The target is a DUF1643 domain-containing protein from Bacillaceae, and the binder is a nanobody (VHH).

Target sequence: MTEVYFSKYCIEAEIKAKFNETGEYRYLLTVPFKGRDNSKHAVVIMKNPSNAGKQDENGKYISDDTVYRVLDYLFKNENNYSKVTILNLFPQIGGETKNIKDNIKTKIGKQFIQKNDKFIRNYLLELSKLKEEYHIIAAWGAYSKITESLYKQRIRDMFGLVKDQNVYRVGKMVGDRQLYPGNGKYWYDYKELLPYPGTGIH

Starting nanobody: QVKLEESGGGLVQAGGSLRLSCAASGSTQLLDSMGWFRQAPGKEREFVADINLEVDIPYYADSVKGRFTIYRDNYKNTVYLQMNSLKPEDTAVYYCNAKNTVEDRQYWGQGTQVTVSS

This is the structural model for those sequences.
């Protein structure tokens, strides 16, 4: 298996990854950056996780292309972030051979979505008790292979979890949705984070 | 399957200090807190202190604030309880506790005896 690894500016020894016991679901991936003294924390909410945050046979943390691009963008961002935490709308680790659409209709898939939301709610509550500045960045995308009504409901549920907080986006809205970071090069064309417009995703 | 191993208990005179350790092993990545409860003979188990493992925020029972300090080693799955200014009423079996609230699971150690003589 050919693995993508984290960039040299990451503090690999301090990477945190939280999977369920079977490793089929990822709740969190946190990657700190070297040489960052300001304590700005980027909390990115993406669509669904990859195997990024698992370790290879030598104990080295593996990444993927999408995570690499998100980290690289945020490392170079004008806010000079010290670390990035990746959360997701759906906790199921997705690949081309897995169908998140079918999983989320099952009893077990729905239970893990509820566990994911419980995790995120608890995480954001504890994070809010710190004096560290953090920015919540919506990165779940404007398009999905998931049924549109289910996807929109998931996004509304996620906005319920981040209620009363400022949410940012990268790039322009396409209709009432923001650009997805894995859909080519749109993120690199936009140097600043913009406020997510109101509650227009509903 | 999380295993918790306590150490550091013993006999100490009032006013003295002890440090308890709890090492977690197994499937520890979803633990969101670790801490200590205690139980004196004939009494119910009571909360002493815990620490949130994601943000390192400690919490203490009123009876131990200012005397006990909980902290952890970021490079080991180990939590410490520094107990200072010990009183005879601190005498108890101290149990390490770890929680995974996402899976609704708790884990307990076997306990370590702390005895404070007057």
């Amino acid at each position: 298996m050919t693995e993508v690894y984290f960039s040299k500016y990451c503090i690999e020894a301090e990477i945190k990854a939280k999977f369920n016991e079977t490793g089929e679901y990822r709740y969190l991936l946190t990657v700190p950056f070297k040489g960052r003294d300001n304590s700005k924390h980027a909390v990115v909410i993406m669509k669904n996780p990859s195997n990024a945050g698992k370790q290879d046979e030598n104990g080295k943390y593996i990444s993927d292309d999408t995570v690499y691009r998100v980290l690289d963008y945020l490392f170079k961002n004008e806010n000079n972030y010290s670390k990035v935490t990746i959360l997701n709308l759906f906790p199921q680790i997705g690949g081309e051979t897995k169908n998140i659409k079918d999983n989320i209709k099952t009893k077990i898939g729905k239970q893990f979505i509820q566990k994911n939301d419980k995790f995120i709610r608890n995480y954001l509550l504890e994070l809010s008790k710190l004096k560290e500045e953090y920015h919540i960045i919506a990165a779940w995308g404007a398009y999905s292979k998931i049924t549109e009504s289910l996807y929109k409901q998931r996004i509304r549920d996620m906005f319920g979890l981040v209620k009363d907080q400022n949410v940012y986006r990268v790039g322009k809205m396409v209709g009432d949705r923001q650009l997805y970071p894995g859909n080519g090069k749109y993120w690199y064309d936009y140097k600043e984070l913009l406020p997510y417009p109101g509650t227009g995703i509903h | 399957q999380v295993k918790l191993e306590e150490s550091g208990g013993g006999l100490v005179q009032a006013g003295g200090s002890l440090r308890l350790s709890c090492a977690a092993s197994g499937s520890t990545q979803l633990l969101d807190s670790m801490g200590w409860f205690r139980q004196a003979p004939g009494k119910e188990r009571e909360f002493v202190a815990d620490i949130n493992l994601e943000v390192d925020i400690p919490y203490y029972a009123d009876s131990v604030k200012g005397r006990f300090t909980i902290y952890r080693d970021n490079y080991k799955n180990t939590v410490y309880l520094q107990m200072n200014s010990l009183k005879p009423e601190d005498t108890a079996v101290y149990y390490c506790n770890a929680k995974n609230t996402v899976e609704d699971r708790q884990y307990w150690g076997q306990g370590t005896q702390v005895t404070v003589s007057s």

The site combines target strand residues, including Lys16, Lys18, Phe19 and Tyr27, with a helical face bearing Lys115, Lys118, Phe119, Tyr123 and Glu126. Lysines thus lie among aromatic side chains, offering both charge pairing and nonpolar packing.

All structures and outcomes here are computed predictions, not measurements. Each variant is made from, and compared with, the reference, meaning the best design so far. Residues belong to the binder unless marked as the target's, and numbering is sequential rather than by an antibody scheme.

## Variant 1: D104V

As a result of D104V, much predicted affinity is lost. In CDR3, Asp104 forms a salt bridge with target Lys118. Valine is branched and uncharged, and the variant cannot be placed reliably on the target, suggesting that the aspartate's charge or shape matters.

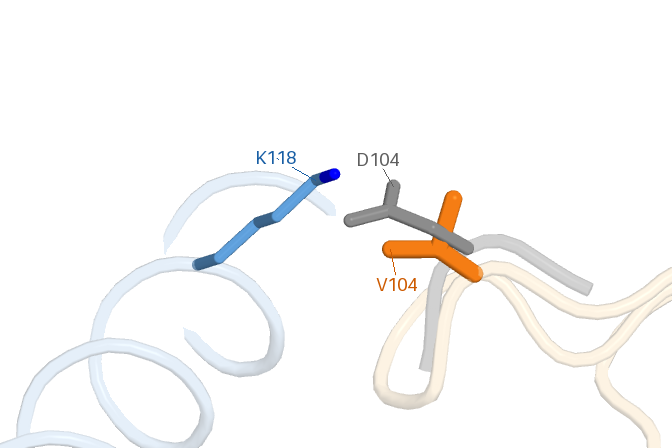
D104V beside target Lys118, with the old side chain gray, the new one orange and the target residue blue. These views use one predicted model apiece and draw its polar contacts as dashes; the description keeps to bonds found in a majority of the models.

## Variant 2: E54D and V55Y

Introduce E54D and V55Y, and the result is a steep decline in predicted binding. In CDR2, Glu54 pairs with target Lys18 and rests on target Leu28 and Tyr123, while Val55 meets target Glu126 and Leu130. No dependable binding mode remains. Either the shorter acid or the bulkier ring could be responsible.

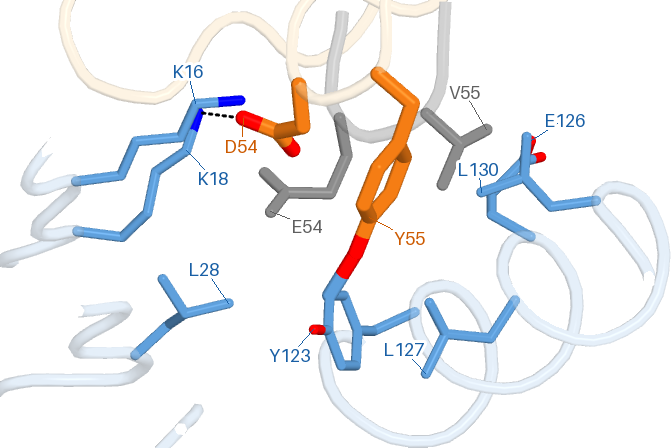
E54D and V55Y with target Lys18, Leu28, Tyr123, Glu126 and Leu130.

## Variant 3: D104P

With D104P on the binder, predicted affinity falls far below the reference. Proline, like valine, cannot form the salt bridge to target Lys118, and it may also distort the loop. The binder's placement is again uncertain.

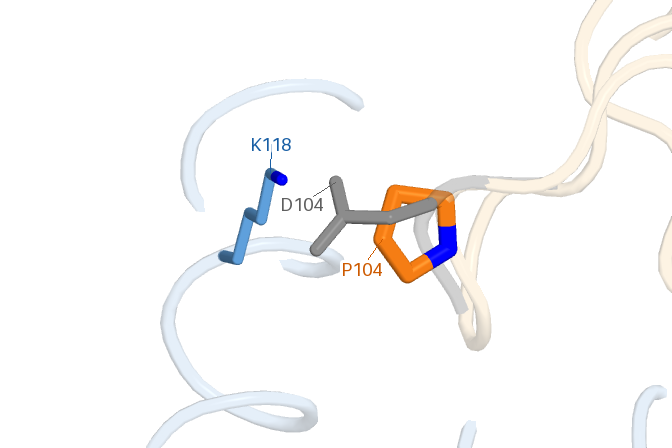
D104P, laid onto the earlier design's pose, with target Lys118.

## Variant 4: Y107E

The Y107E variant is predicted to bind the target worse. Tyr107 in CDR3 has no persistent target contact, yet its replacement leaves the complex poorly defined. Repulsion from target Glu21 is conceivable, but the contacts establish no cause.

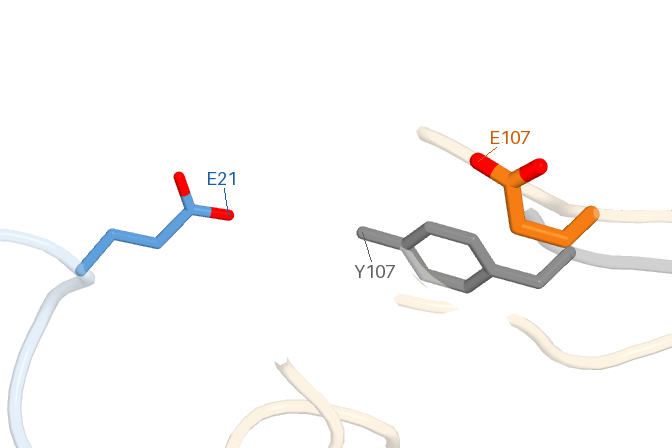
Y107E with target Glu21.

## Variant 5: L30V and T101L

If the binder undergoes L30V and T101L, its complex is expected to form far more readily. In CDR1, Leu30 lies against target Phe19 and Tyr27, whereas the smaller Val30 meets target Glu21 and makes a backbone hydrogen bond to target Lys18, as Gln29 loses one. Leu101 keeps the backbone bond to target Lys118 but gives up threonine's bond to target Asn122.

Elsewhere, Asp32 and Asp56 gain salt bridges to target Lys18 and Lys16, respectively, and Glu54 reaches target Phe119. This rearrangement may explain the gain, though neither mutation can be credited alone. Both enter the reference.

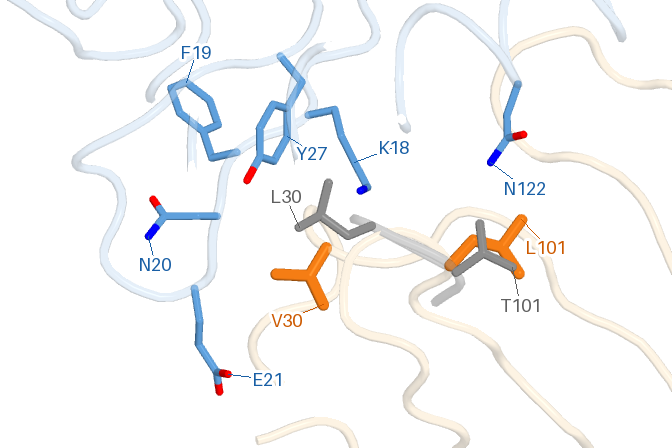
L30V and T101L with target Lys18, Phe19, Glu21, Tyr27 and Asn122.

## Variant 6: Q29N

As a result of Q29N, predicted affinity drops. Gln29 packs against target Phe19, while Asn29 only grazes target Ala17, Lys18 and Phe19. Being one methylene shorter, asparagine probably lacks the necessary reach.

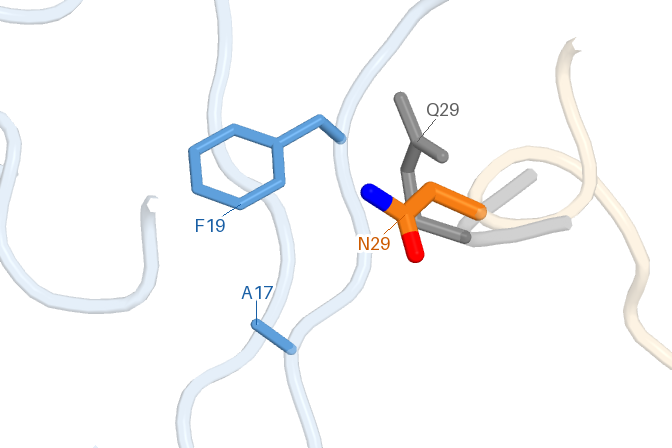
Q29N with target Ala17 and Phe19.

## Variant 7: V55I

Introducing V55I brings a decline in predicted binding. Ile55 retains valine's contacts with target Tyr123, Glu126 and Leu127 and adds target Leu130. However, Asn52 leaves target Glu126, and Tyr59 loses its hydrogen bond to target Lys129. The extra bulk may displace these neighbours, outweighing a new backbone bond from Gln1 to target Glu21.

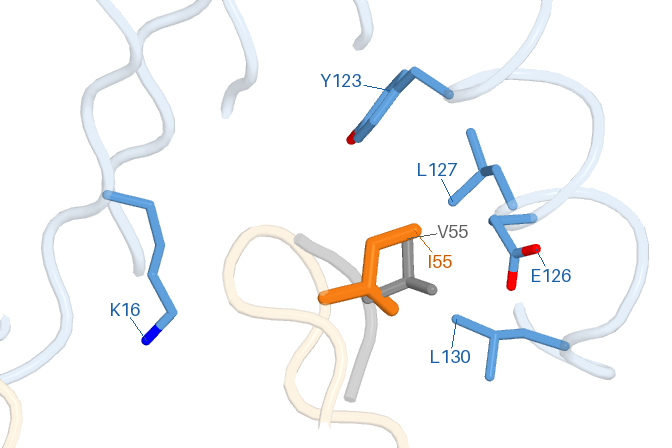
V55I with target Tyr123, Glu126, Leu127 and Leu130.

## Variant 8: S27G

With S27G, predicted affinity roughly matches the reference. Ser27 only brushes target Glu21, and glycine makes no lasting contact. Gln29 and Asn74 gain hydrogen bonds to the target backbone at Gly53 and Ala13, while Leu53 loses its backbone bond to target Lys16. These shifts may balance out, and serine stays.

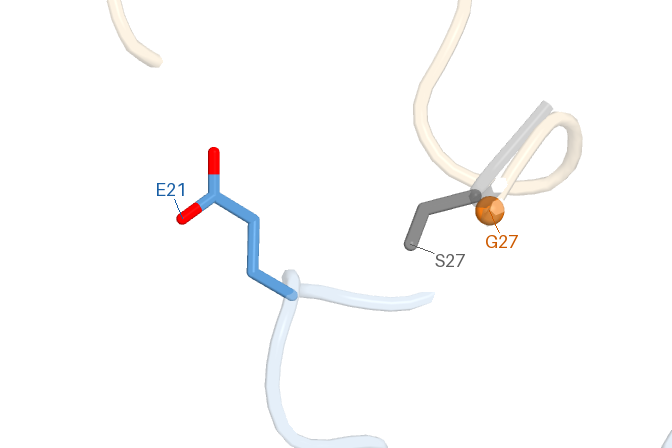
S27G with target Glu21.

## Variant 9: L101N

The L101N variant is predicted to bind better and becomes the reference. Both residues make the same backbone hydrogen bond to target Lys118, so the contacts do not explain the gain. An amide may suit polar surroundings better than leucine does.

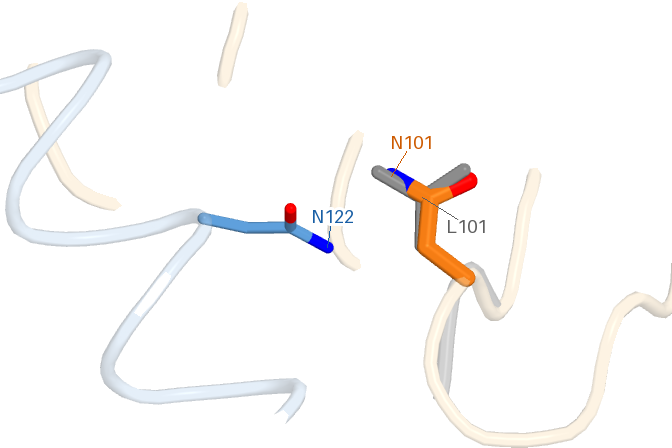
L101N with target Asn122.

## Variant 10: L53S

If the binder undergoes L53S, the complex is expected to form far less readily. Leu53 has only marginal contact with target Lys16, whereas Ser53 makes a backbone hydrogen bond to it and also bonds to target Lys18. Added bonds do not account for a loss; leucine may instead support the shape of CDR2.

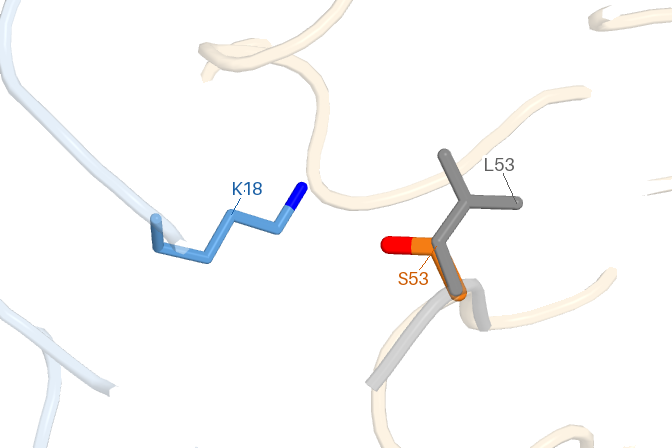
L53S with target Lys18.

## Variant 11: V55I

As a result of V55I, now alongside Asn101, predicted affinity again falls. Isoleucine adds target Leu130 to valine's contacts and Ser27 settles against target Glu21, but the bond from Tyr59 to target Lys129 breaks once more. The repetition supports the idea of limited room at position 55.

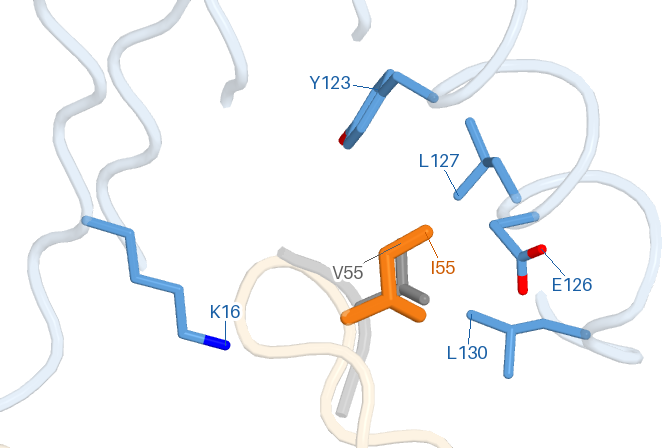
V55I with target Tyr123, Glu126, Leu127 and Leu130.

## Variant 12: E54H

Introduce E54H, and predicted binding improves. Glu54 makes a backbone bond to target Lys16 and lies against target Phe119 and Tyr123. His54 gives up that bond but extends the packing to target Lys18 and Leu28, suggesting that a ring fills this partly aromatic patch better.

In addition, Asp32 packs against target Lys18, Asn100 hydrogen-bonds to the same lysine, and Gln29 bonds to the backbone of target Gly53. His54 is carried forward.

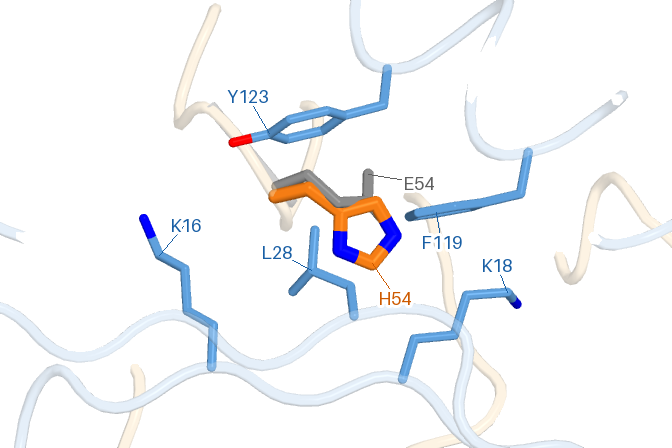
E54H with target Lys16, Lys18, Leu28, Phe119 and Tyr123.

## Variant 13: D32E

With D32E, predicted affinity is about level with the reference. Both acids pack and form a salt bridge with target Lys18, so charge appears to matter more than length. New contacts from Glu32 to target Phe119 and from Val55 to target Leu130 bring no clear benefit, and Asp32 stays.

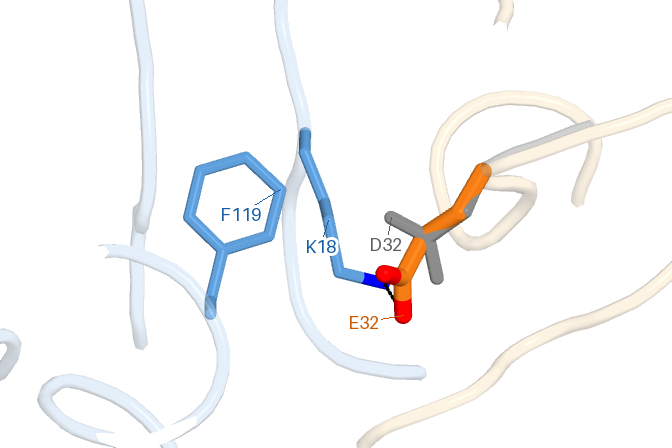
D32E with target Lys18 and Phe119.

## Variant 14: N101R

The N101R variant is predicted to bind about as well. The backbone bond to target Lys118 persists, although Val102 loses contact with target Tyr27. A position acting through its backbone can plausibly accept polar side chains of different sizes. Asn101 is retained.

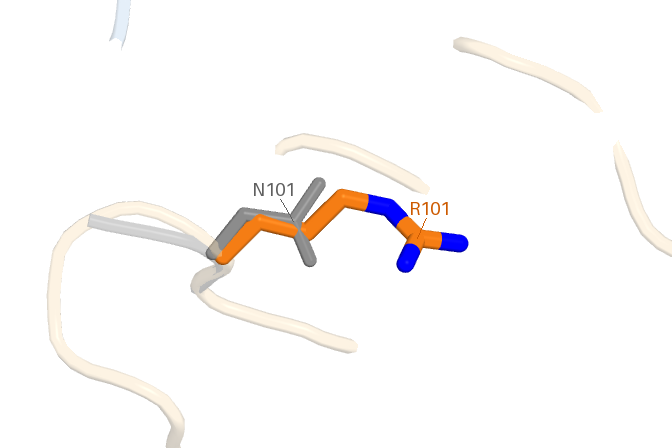
N101R, with no target residue close enough to be drawn.

## Variant 15: E103D

If the binder undergoes E103D, the complex is expected to form about as readily. The shorter aspartate loses glutamate's packing against target Lys115 but preserves the salt bridge, probably the more useful interaction. The reference keeps Glu103.

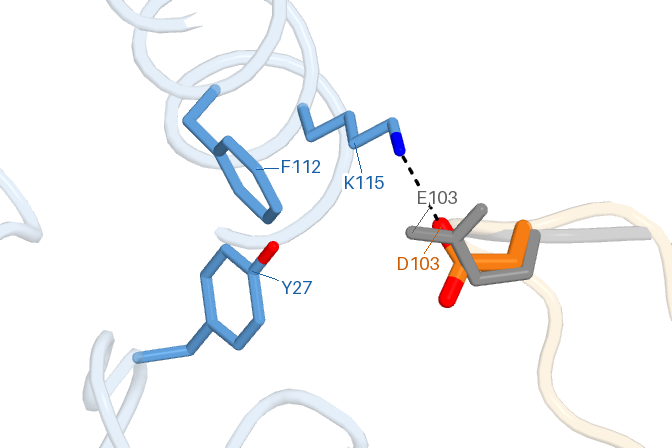
E103D with target Tyr27, Phe112 and Lys115.

## Variant 16: Y59R and V102S

As a result of Y59R and V102S, predicted affinity is neither clearly gained nor lost. Arg59 forfeits tyrosine's hydrogen bonds to target Glu126 and Lys129. Val102 nestles among target Lys18, Tyr27, Lys115 and Phe119, whereas serine only skims the first three.

Asn101 and Asp104 also lose their backbone bond and salt bridge to target Lys118, and Glu103 stops packing against target Lys115. The contacts leave this tolerance unexplained, and caution against attributing earlier declines to single bonds. Neither mutation is kept.

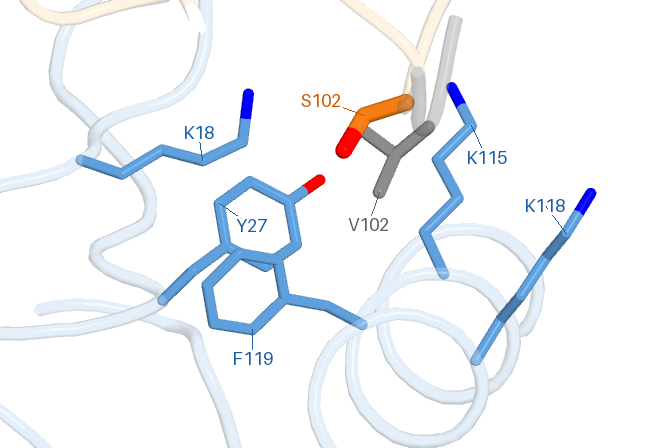
V102S with target Lys18, Tyr27, Lys115, Lys118 and Phe119.

## Variant 17: T28I and N100D

Introducing T28I and N100D gives no clear shift in predicted binding. Neither residue at position 28 engages the target consistently, while Asp100 turns asparagine's hydrogen bond with target Lys18 into a salt bridge. That lysine already pairs with Asp32, so another acid may add little. The reference is unchanged.

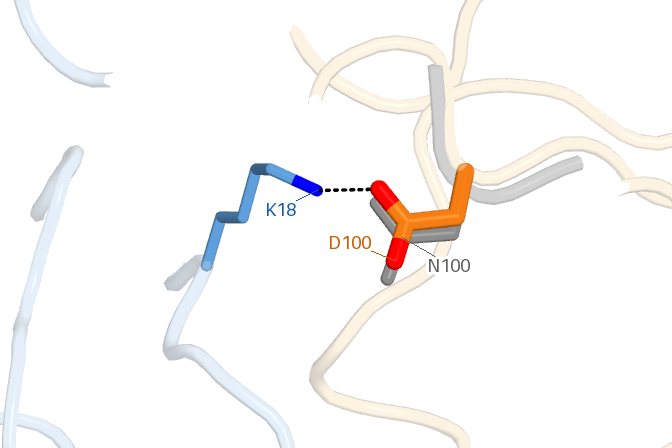
N100D with target Lys18.

## Final design and target preferences

The best design combines L30V, E54H and T101N, the last reached by way of leucine. It has a confidently modelled interface and is predicted to bind far better than the starting nanobody.

Final sequence: QVKLEESGGGLVQAGGSLRLSCAASGSTQVLDSMGWFRQAPGKEREFVADINLHVDIPYYADSVKGRFTIYRDNYKNTVYLQMNSLKPEDTAVYYCNAKNNVEDRQYWGQGTQVTVSS

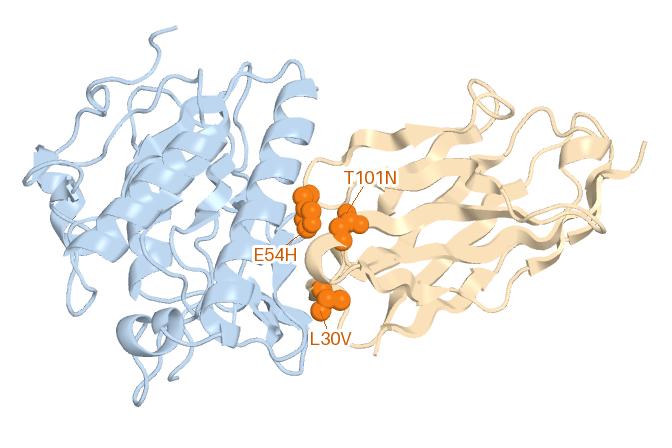
The final complex, with the target pale blue, the binder pale orange and side chains that differ from the start as orange spheres.

The predictions favor acids facing the target's lysines: Asp32, Asp56, Glu103 and Asp104 pair with target Lys18, Lys16, Lys115 and Lys118, respectively. Either acid serves at 32 or 103. Along the target strand they favor glutamine's reach at 29, with Val30 beside it, although that valine is never tested alone. Against the helix they favor histidine at 54, compact valine at 55, and asparagine or arginine over leucine at 101.

They disfavor shortening Gln29, enlarging Val55, and placing serine at 53, valine or proline at 104, or glutamate at 107. Extra contacts alone do not ensure better predicted binding, and residues with little target contact are not necessarily free to change.